Engineer: This site on Cupin, from Actinomycetes, mixes exposed strand backbone, hydrophobic side chains and several arginines. How does a binder replace the water around those polar groups while covering the greasy ones?

The target sequence: MTDLATGPGPAAGTALLSAAGDGVDRHLSDLLATAANGAPACYLADPGAARAACEGGSDPVLYTAHRDILPPTRALGAEWFADLCVYRPGRLPGGELNRSIGHWNTPAQLEVFEVLSGRVLMITAWHDPSGTPVLNWEACEPGDLVAVPFGAWHQTSVLDGPATVFNIYTDLPGTEQQHTSRHAAQHAEVKYRSSAPVEITAIRAGTGFTLTGSRRGRDHWGRGVRAVEPAWLREAVGPKGLVALHTSACADRMSRLVDAARTHLPQAQPRPEGDRP

The starting 64-residue minibinder: MSLEDSVKIVVKLLKKEGYATTIYNNLKELKKFKKELLKYIDEKEYDIKEKQDGNPKLIVEKKE

Here is the predicted structure of the unmutated complex.
């Protein structure tokens, strides 16, 4: 299979979207939502400016989520799902980067992202075994891969938009949470409104970016630098990328990805009460 | 958005939160950002550190 046009980039995302339906729009007002405990669902640098923009007669679309952008496949006794998010260019009111809402994954969920176009900052956060919040970030270009630590919170911020981000995910067998479909209507409402373990935001700074946030989170902003992409992830996914991996549904490659992820990814310790203030 | 405009937004957030870390792909661009930043903040009030473990970073924190 030699194809000079293969690999991540605008052509791959464009092909997927040409066959896609409308998707689900996410709006600025979704970032202003209140979590079940009464706290803001998202930390924003200037929530007043965001609220004023919404009240001024506009509630702009920030990104569109296309669930099942490719048909689910079955491998290793589980269903594997594939989604695509298309992020609009621009910034939030107050100057911070456009972004996804963010949510916690279940401990059973393996989720891998591939950037198809644009540039994004992938943020993951979790509690280590001692209960201490940990924050990681990856500045990603087209072709880059990110695997979410098991049970971690994650969010995407747009460095250079428009951006297109593809992901696959499954609930691994042997956990109590694998019985529920990922596409059940109610899960997105609850999961997307859960607060992150740290309050952080990002803004564009010339060709770079700035991270800032509440004092509570700053002691755990330890990594701060995109490491060389881990060889295990690229090896497991393969040179043709995540779209090709999902389309092939090859049990051997899916098994190698699962085994590599279990070996190399952190096991987040999301406290059952840790999502509450 | 110009470098100056970006820096002004960073300064506003830095004064609000007391802490910011700015990351670039190369040191030359980080030093341009630092030069512009210093037009708006006082080194007597903020600790400023450069780190290069991986990407160049400028860490700015309000002094006690």

Analyst: Nothing here is measured; every structure and outcome is a prediction. The binder begins with its first strand paired to target F209 through T212, and its first helix against target A45, I203 and A205. Each candidate is built on and compared with the reference, the best design so far.

Engineer: What do the binder substitutions L13V, in that helix, and A20E, in that strand, do?

Analyst: They are predicted to be very harmful. The shorter V13 keeps target A45 and T212 but loses I203, and binder V10 loses its packing too. E20 gains a hydrogen bond to target T212, which apparently cannot offset the looser helix.

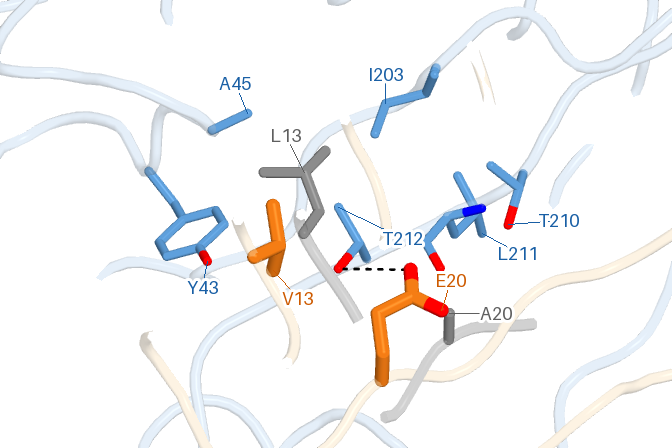
L13V and A20E near target A45, I203 and T212, with old side chains gray, new ones orange and target residues blue. These views use one predicted model apiece and draw its polar contacts as dashes; only those that persist from model to model count as bonds in the text.

Engineer: And Y19T in the first strand, with E61Q in the third?

Analyst: Very harmful, by prediction, with no reliable placement of the binder. Y19 lies against target R218 and W221, and E61 forms a salt bridge with that arginine. Removing both ring and charge plausibly leaves R218 poorly partnered.

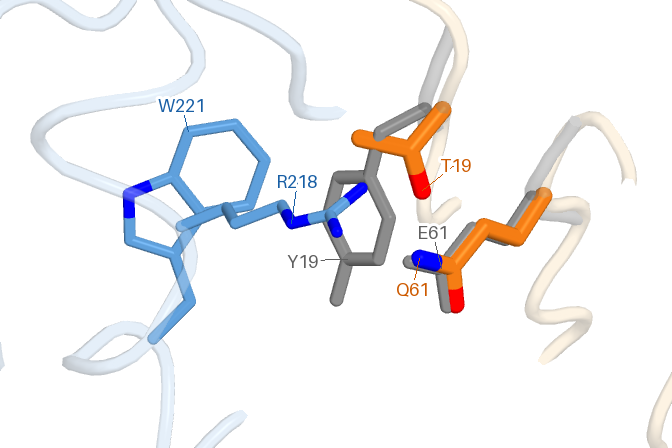
Y19T and E61Q, laid onto the reference pose, near target R218 and W221.

Engineer: What about S6P and E17L in the first helix?

Analyst: This candidate is also predicted to be very harmful, and its position is uncertain. Proline may disturb the helix where S6 meets target A205, while leucine cannot reproduce E17's hydrogen bond to target Y43.

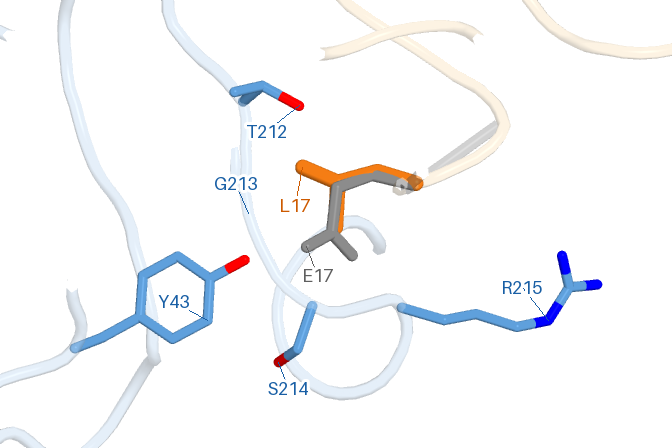
E17L, laid onto the reference pose, near target Y43 and G213.

Engineer: How do the loop substitutions D53E and N55R fare?

Analyst: They are predicted to be harmless but no improvement, so the reference stays. Both original residues only graze the target. E53 remains peripheral, while R55 touches target A139 but approaches the like charge of R119.

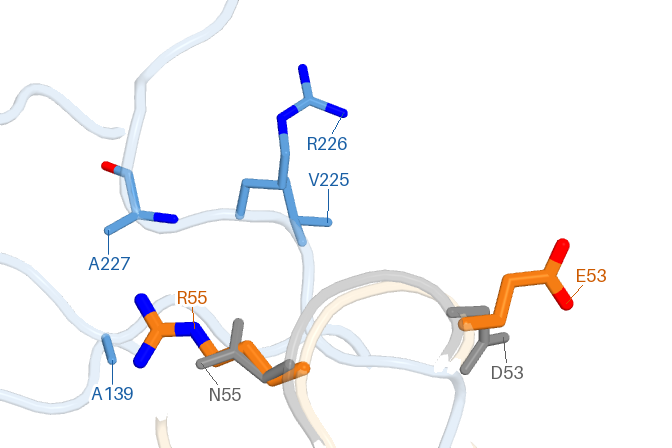
N55R and D53E near target A139, V225 and R226.

Engineer: Next, K16Q in the first helix and I23T in the first strand?

Analyst: The prediction is very harmful, with no dependable binding arrangement. K16 hydrogen-bonds to the backbone of target A45, and I23 nestles against target W137, F209 and L211. Smaller, polar threonine probably suits that hydrophobic patch poorly, though K16Q may contribute.

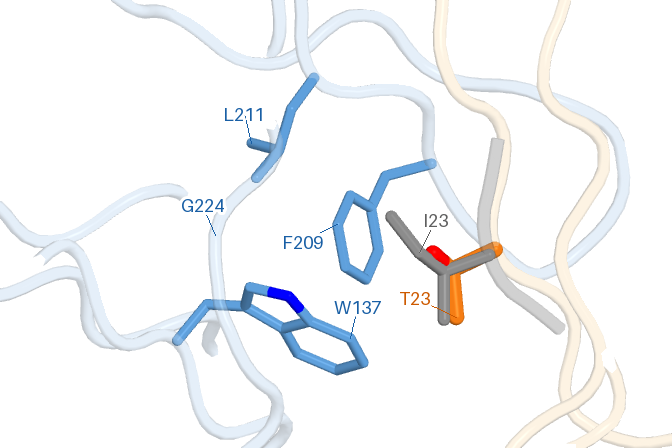
I23T near target W137, F209 and L211.

Engineer: What happens with L13Y plus F33L, in the second helix?

Analyst: That pair is predicted to be very harmful. Y13 gains a hydrogen bond to the backbone of target G94 but gives up T212, and L33 lacks the phenyl ring's contact with target A205. Either loss could matter.

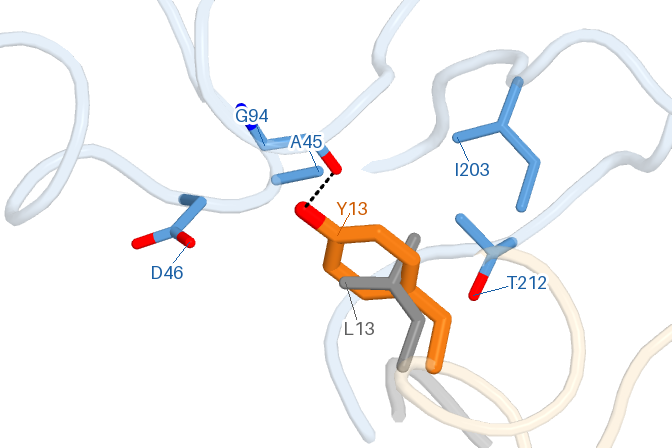
L13Y near target A45, G94, I203 and T212.

Engineer: And V10R in the first helix with I23S?

Analyst: Again the predicted effect is very harmful, and the binder cannot be placed with confidence. Arginine puts a long, charged chain where V10 meets target I203 and T210. Serine removes most of the hydrocarbon covering the target W137 patch.

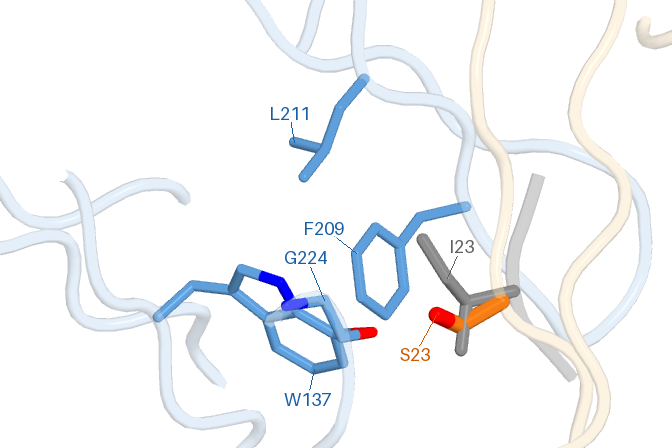
I23S, laid onto the reference pose, near target W137, F209 and L211.

Engineer: What about S6D and L13M?

Analyst: These are predicted to be very helpful, and the candidate becomes the reference. D6 keeps target A205 while adding a salt bridge with R91, contact with R204 and a hydrogen bond to the G206 backbone. Flexible M13 retains all of leucine's partners, although binder V10 loses target I203. The new polar contacts suggest an explanation, but neither substitution is tested alone.

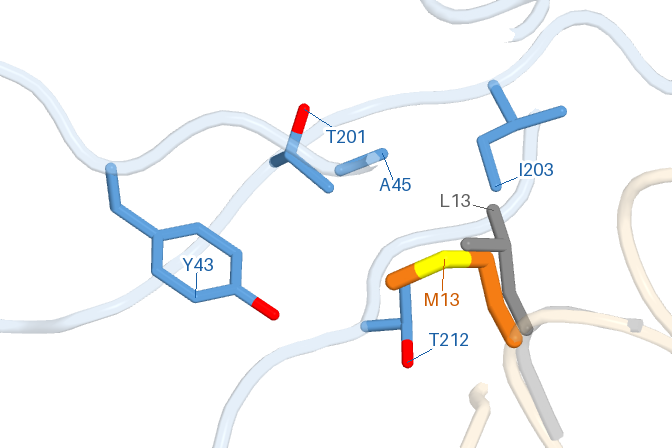
L13M near target A45, I203 and T212.

Engineer: From there, A20Q with F33L?

Analyst: Very harmful is the prediction. The binder shifts, and position 20, previously at the margin, makes a backbone hydrogen bond to target R223. Binder Y19 and T21 lose their backbone bonds to target T212 and L211, suggesting the strand pairing slips. L33 again misses target A205.

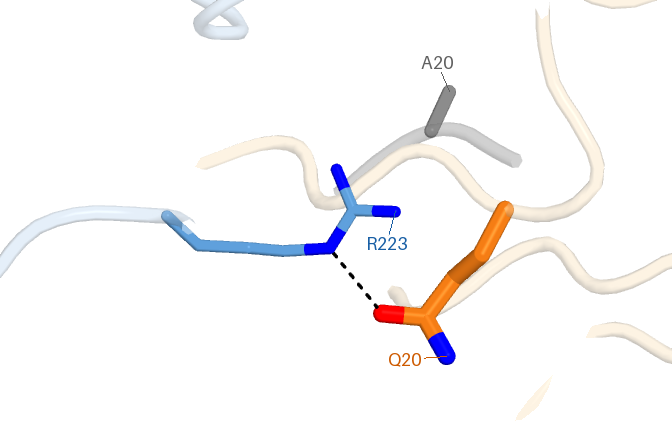
A20Q near target R223, with the old binder laid onto the new pose.

Engineer: And K57I and K62R, both in the third strand?

Analyst: They are predicted to be helpful, and both carry into the new reference. Their own contacts don't explain it: I57 has no lasting partner, and R62 sits near the like-charged target R215. Binder E61 does gain a salt bridge with target R223, so the benefit may be indirect.

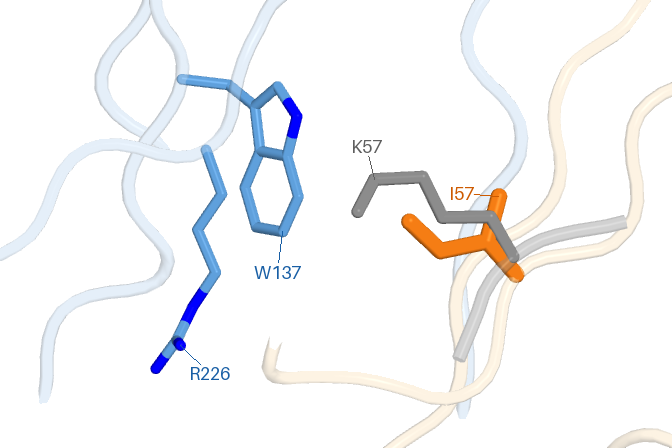
K57I near target W137 and R226.

Engineer: What do Y19D and T22N do in the first strand?

Analyst: Together they are predicted to be very harmful. D19 forms a salt bridge with target R218 but surrenders tyrosine's packing and hydrogen bonds along target T212 through S214. N22 preserves the bond to target T210. Charge pairing seems a poor replacement for the ring's broad fit.

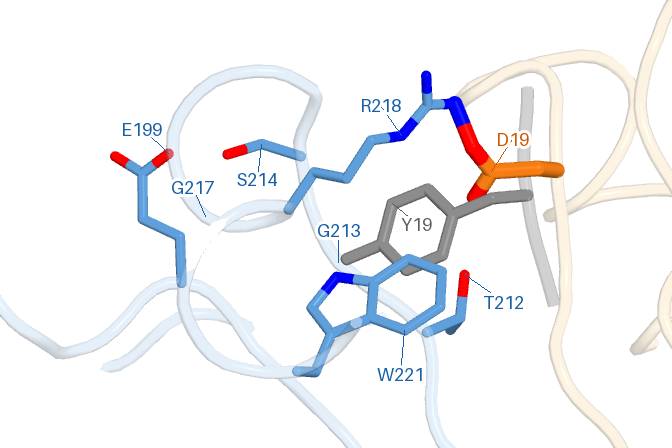
Y19D near target T212, G213, S214 and R218.

Engineer: How about D6M with N55H?

Analyst: Predictions make this candidate very harmful. M6 touches target I203 and A205 but cannot keep the R91 salt bridge or the G206 hydrogen bond. H55 trades a hydrogen bond with target R226 for contact with W137, and binder Y24 loses its hold. This fits a preference for aspartate at 6, without isolating it.

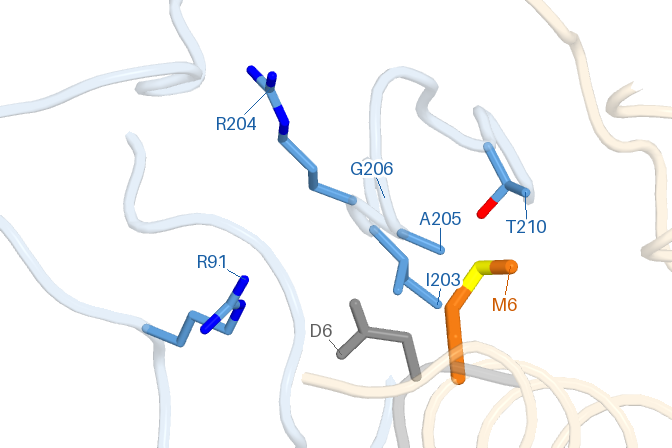
D6M near target R91, I203, A205 and G206.

Engineer: And Y24P, just past the first strand, with E61R?

Analyst: They are predicted to be harmful, though less severely. Proline abandons tyrosine's hydrogen bond to the target A205 backbone and only brushes G208. The charge reversal removes salt bridges to target R218 and R223. New bonds from binder N25 to target T207 may cushion the loss.

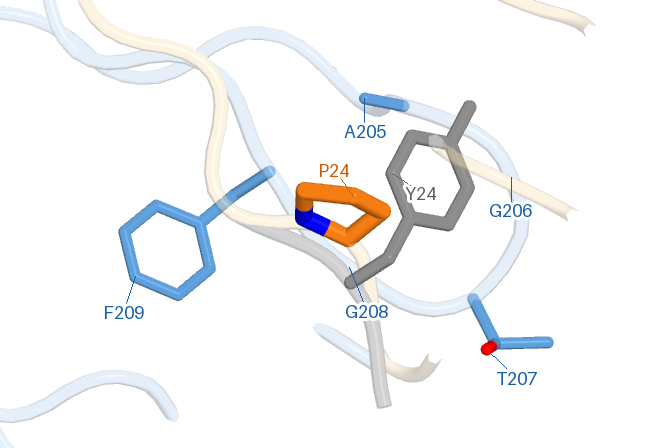
Y24P near target A205, T207 and G208.

Engineer: What about E17L alongside the loop substitution G54F?

Analyst: The combination is predicted to be very harmful. L17 touches target T212 and G213 but forfeits hydrogen bonds to Y43 and the R215 backbone, and binder E61 loses target R218. F54's new contact with target R226 seems insufficient compensation.

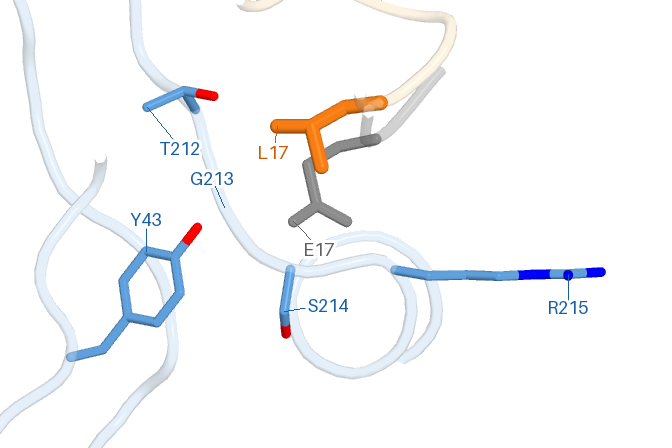
E17L near target Y43, G213 and R215.

Engineer: And T21D with T22Q?

Analyst: These substitutions are predicted to be very harmful. D21 gains a salt bridge with target R223, but its backbone bond moves from target L211 to T210. Q22 exchanges the T210 hydrogen bond for contact with target A205. Threonine favors strand geometry, so replacing both may unsettle the pairing.

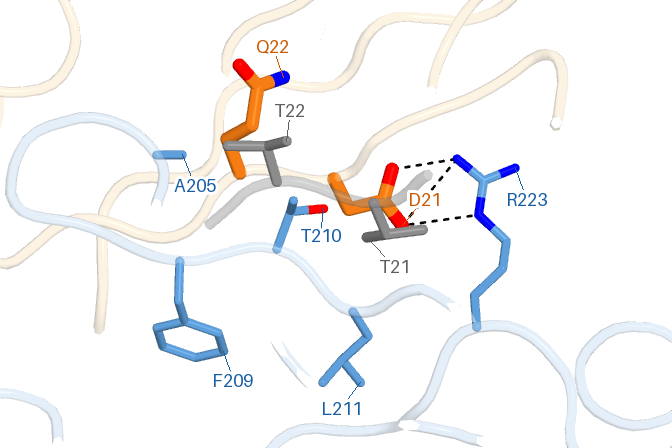
T21D and T22Q near target T210, L211 and R223.

Engineer: Which design is best overall?

Analyst: The one carrying S6D, L13M, K57I and K62R, predicted to be far better than the start, with a confidently modelled interface.

Its sequence: MSLEDDVKIVVKMLKKEGYATTIYNNLKELKKFKKELLKYIDEKEYDIKEKQDGNPILIVERKE

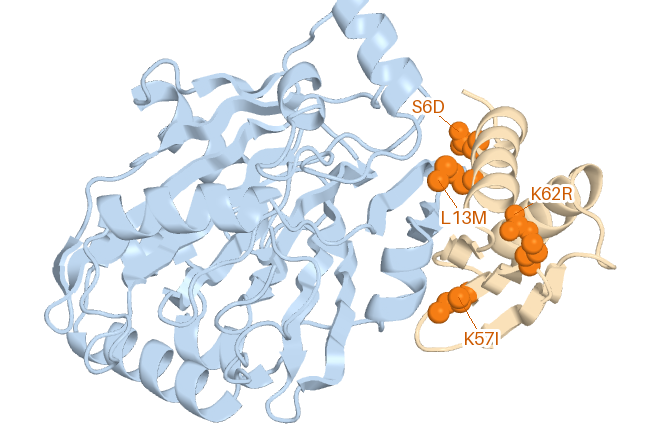
The final complex, with the target pale blue, the binder pale orange and side chains that differ from the start as orange spheres.

Engineer: So what does this target want from a binder?

Analyst: Paired substitutions leave each position's share uncertain, but the predictions favor a strand aligned with target F209 through T212. It carries an aromatic ring at 19, threonines at 21 and 22, and a hydrophobic side chain at 23, followed by Y24. On the helix they favor aspartate at 6 facing target R91, nonpolar V10 and M13 over the surface around target I203, and a hydrogen-bonding glutamate at 17. Binder F33 covers target A205, and an acid at 61 pairs with target R218 and R223. They disfavor polar replacements at 23, removing those acids, and gaining an isolated salt bridge at the expense of strand pairing.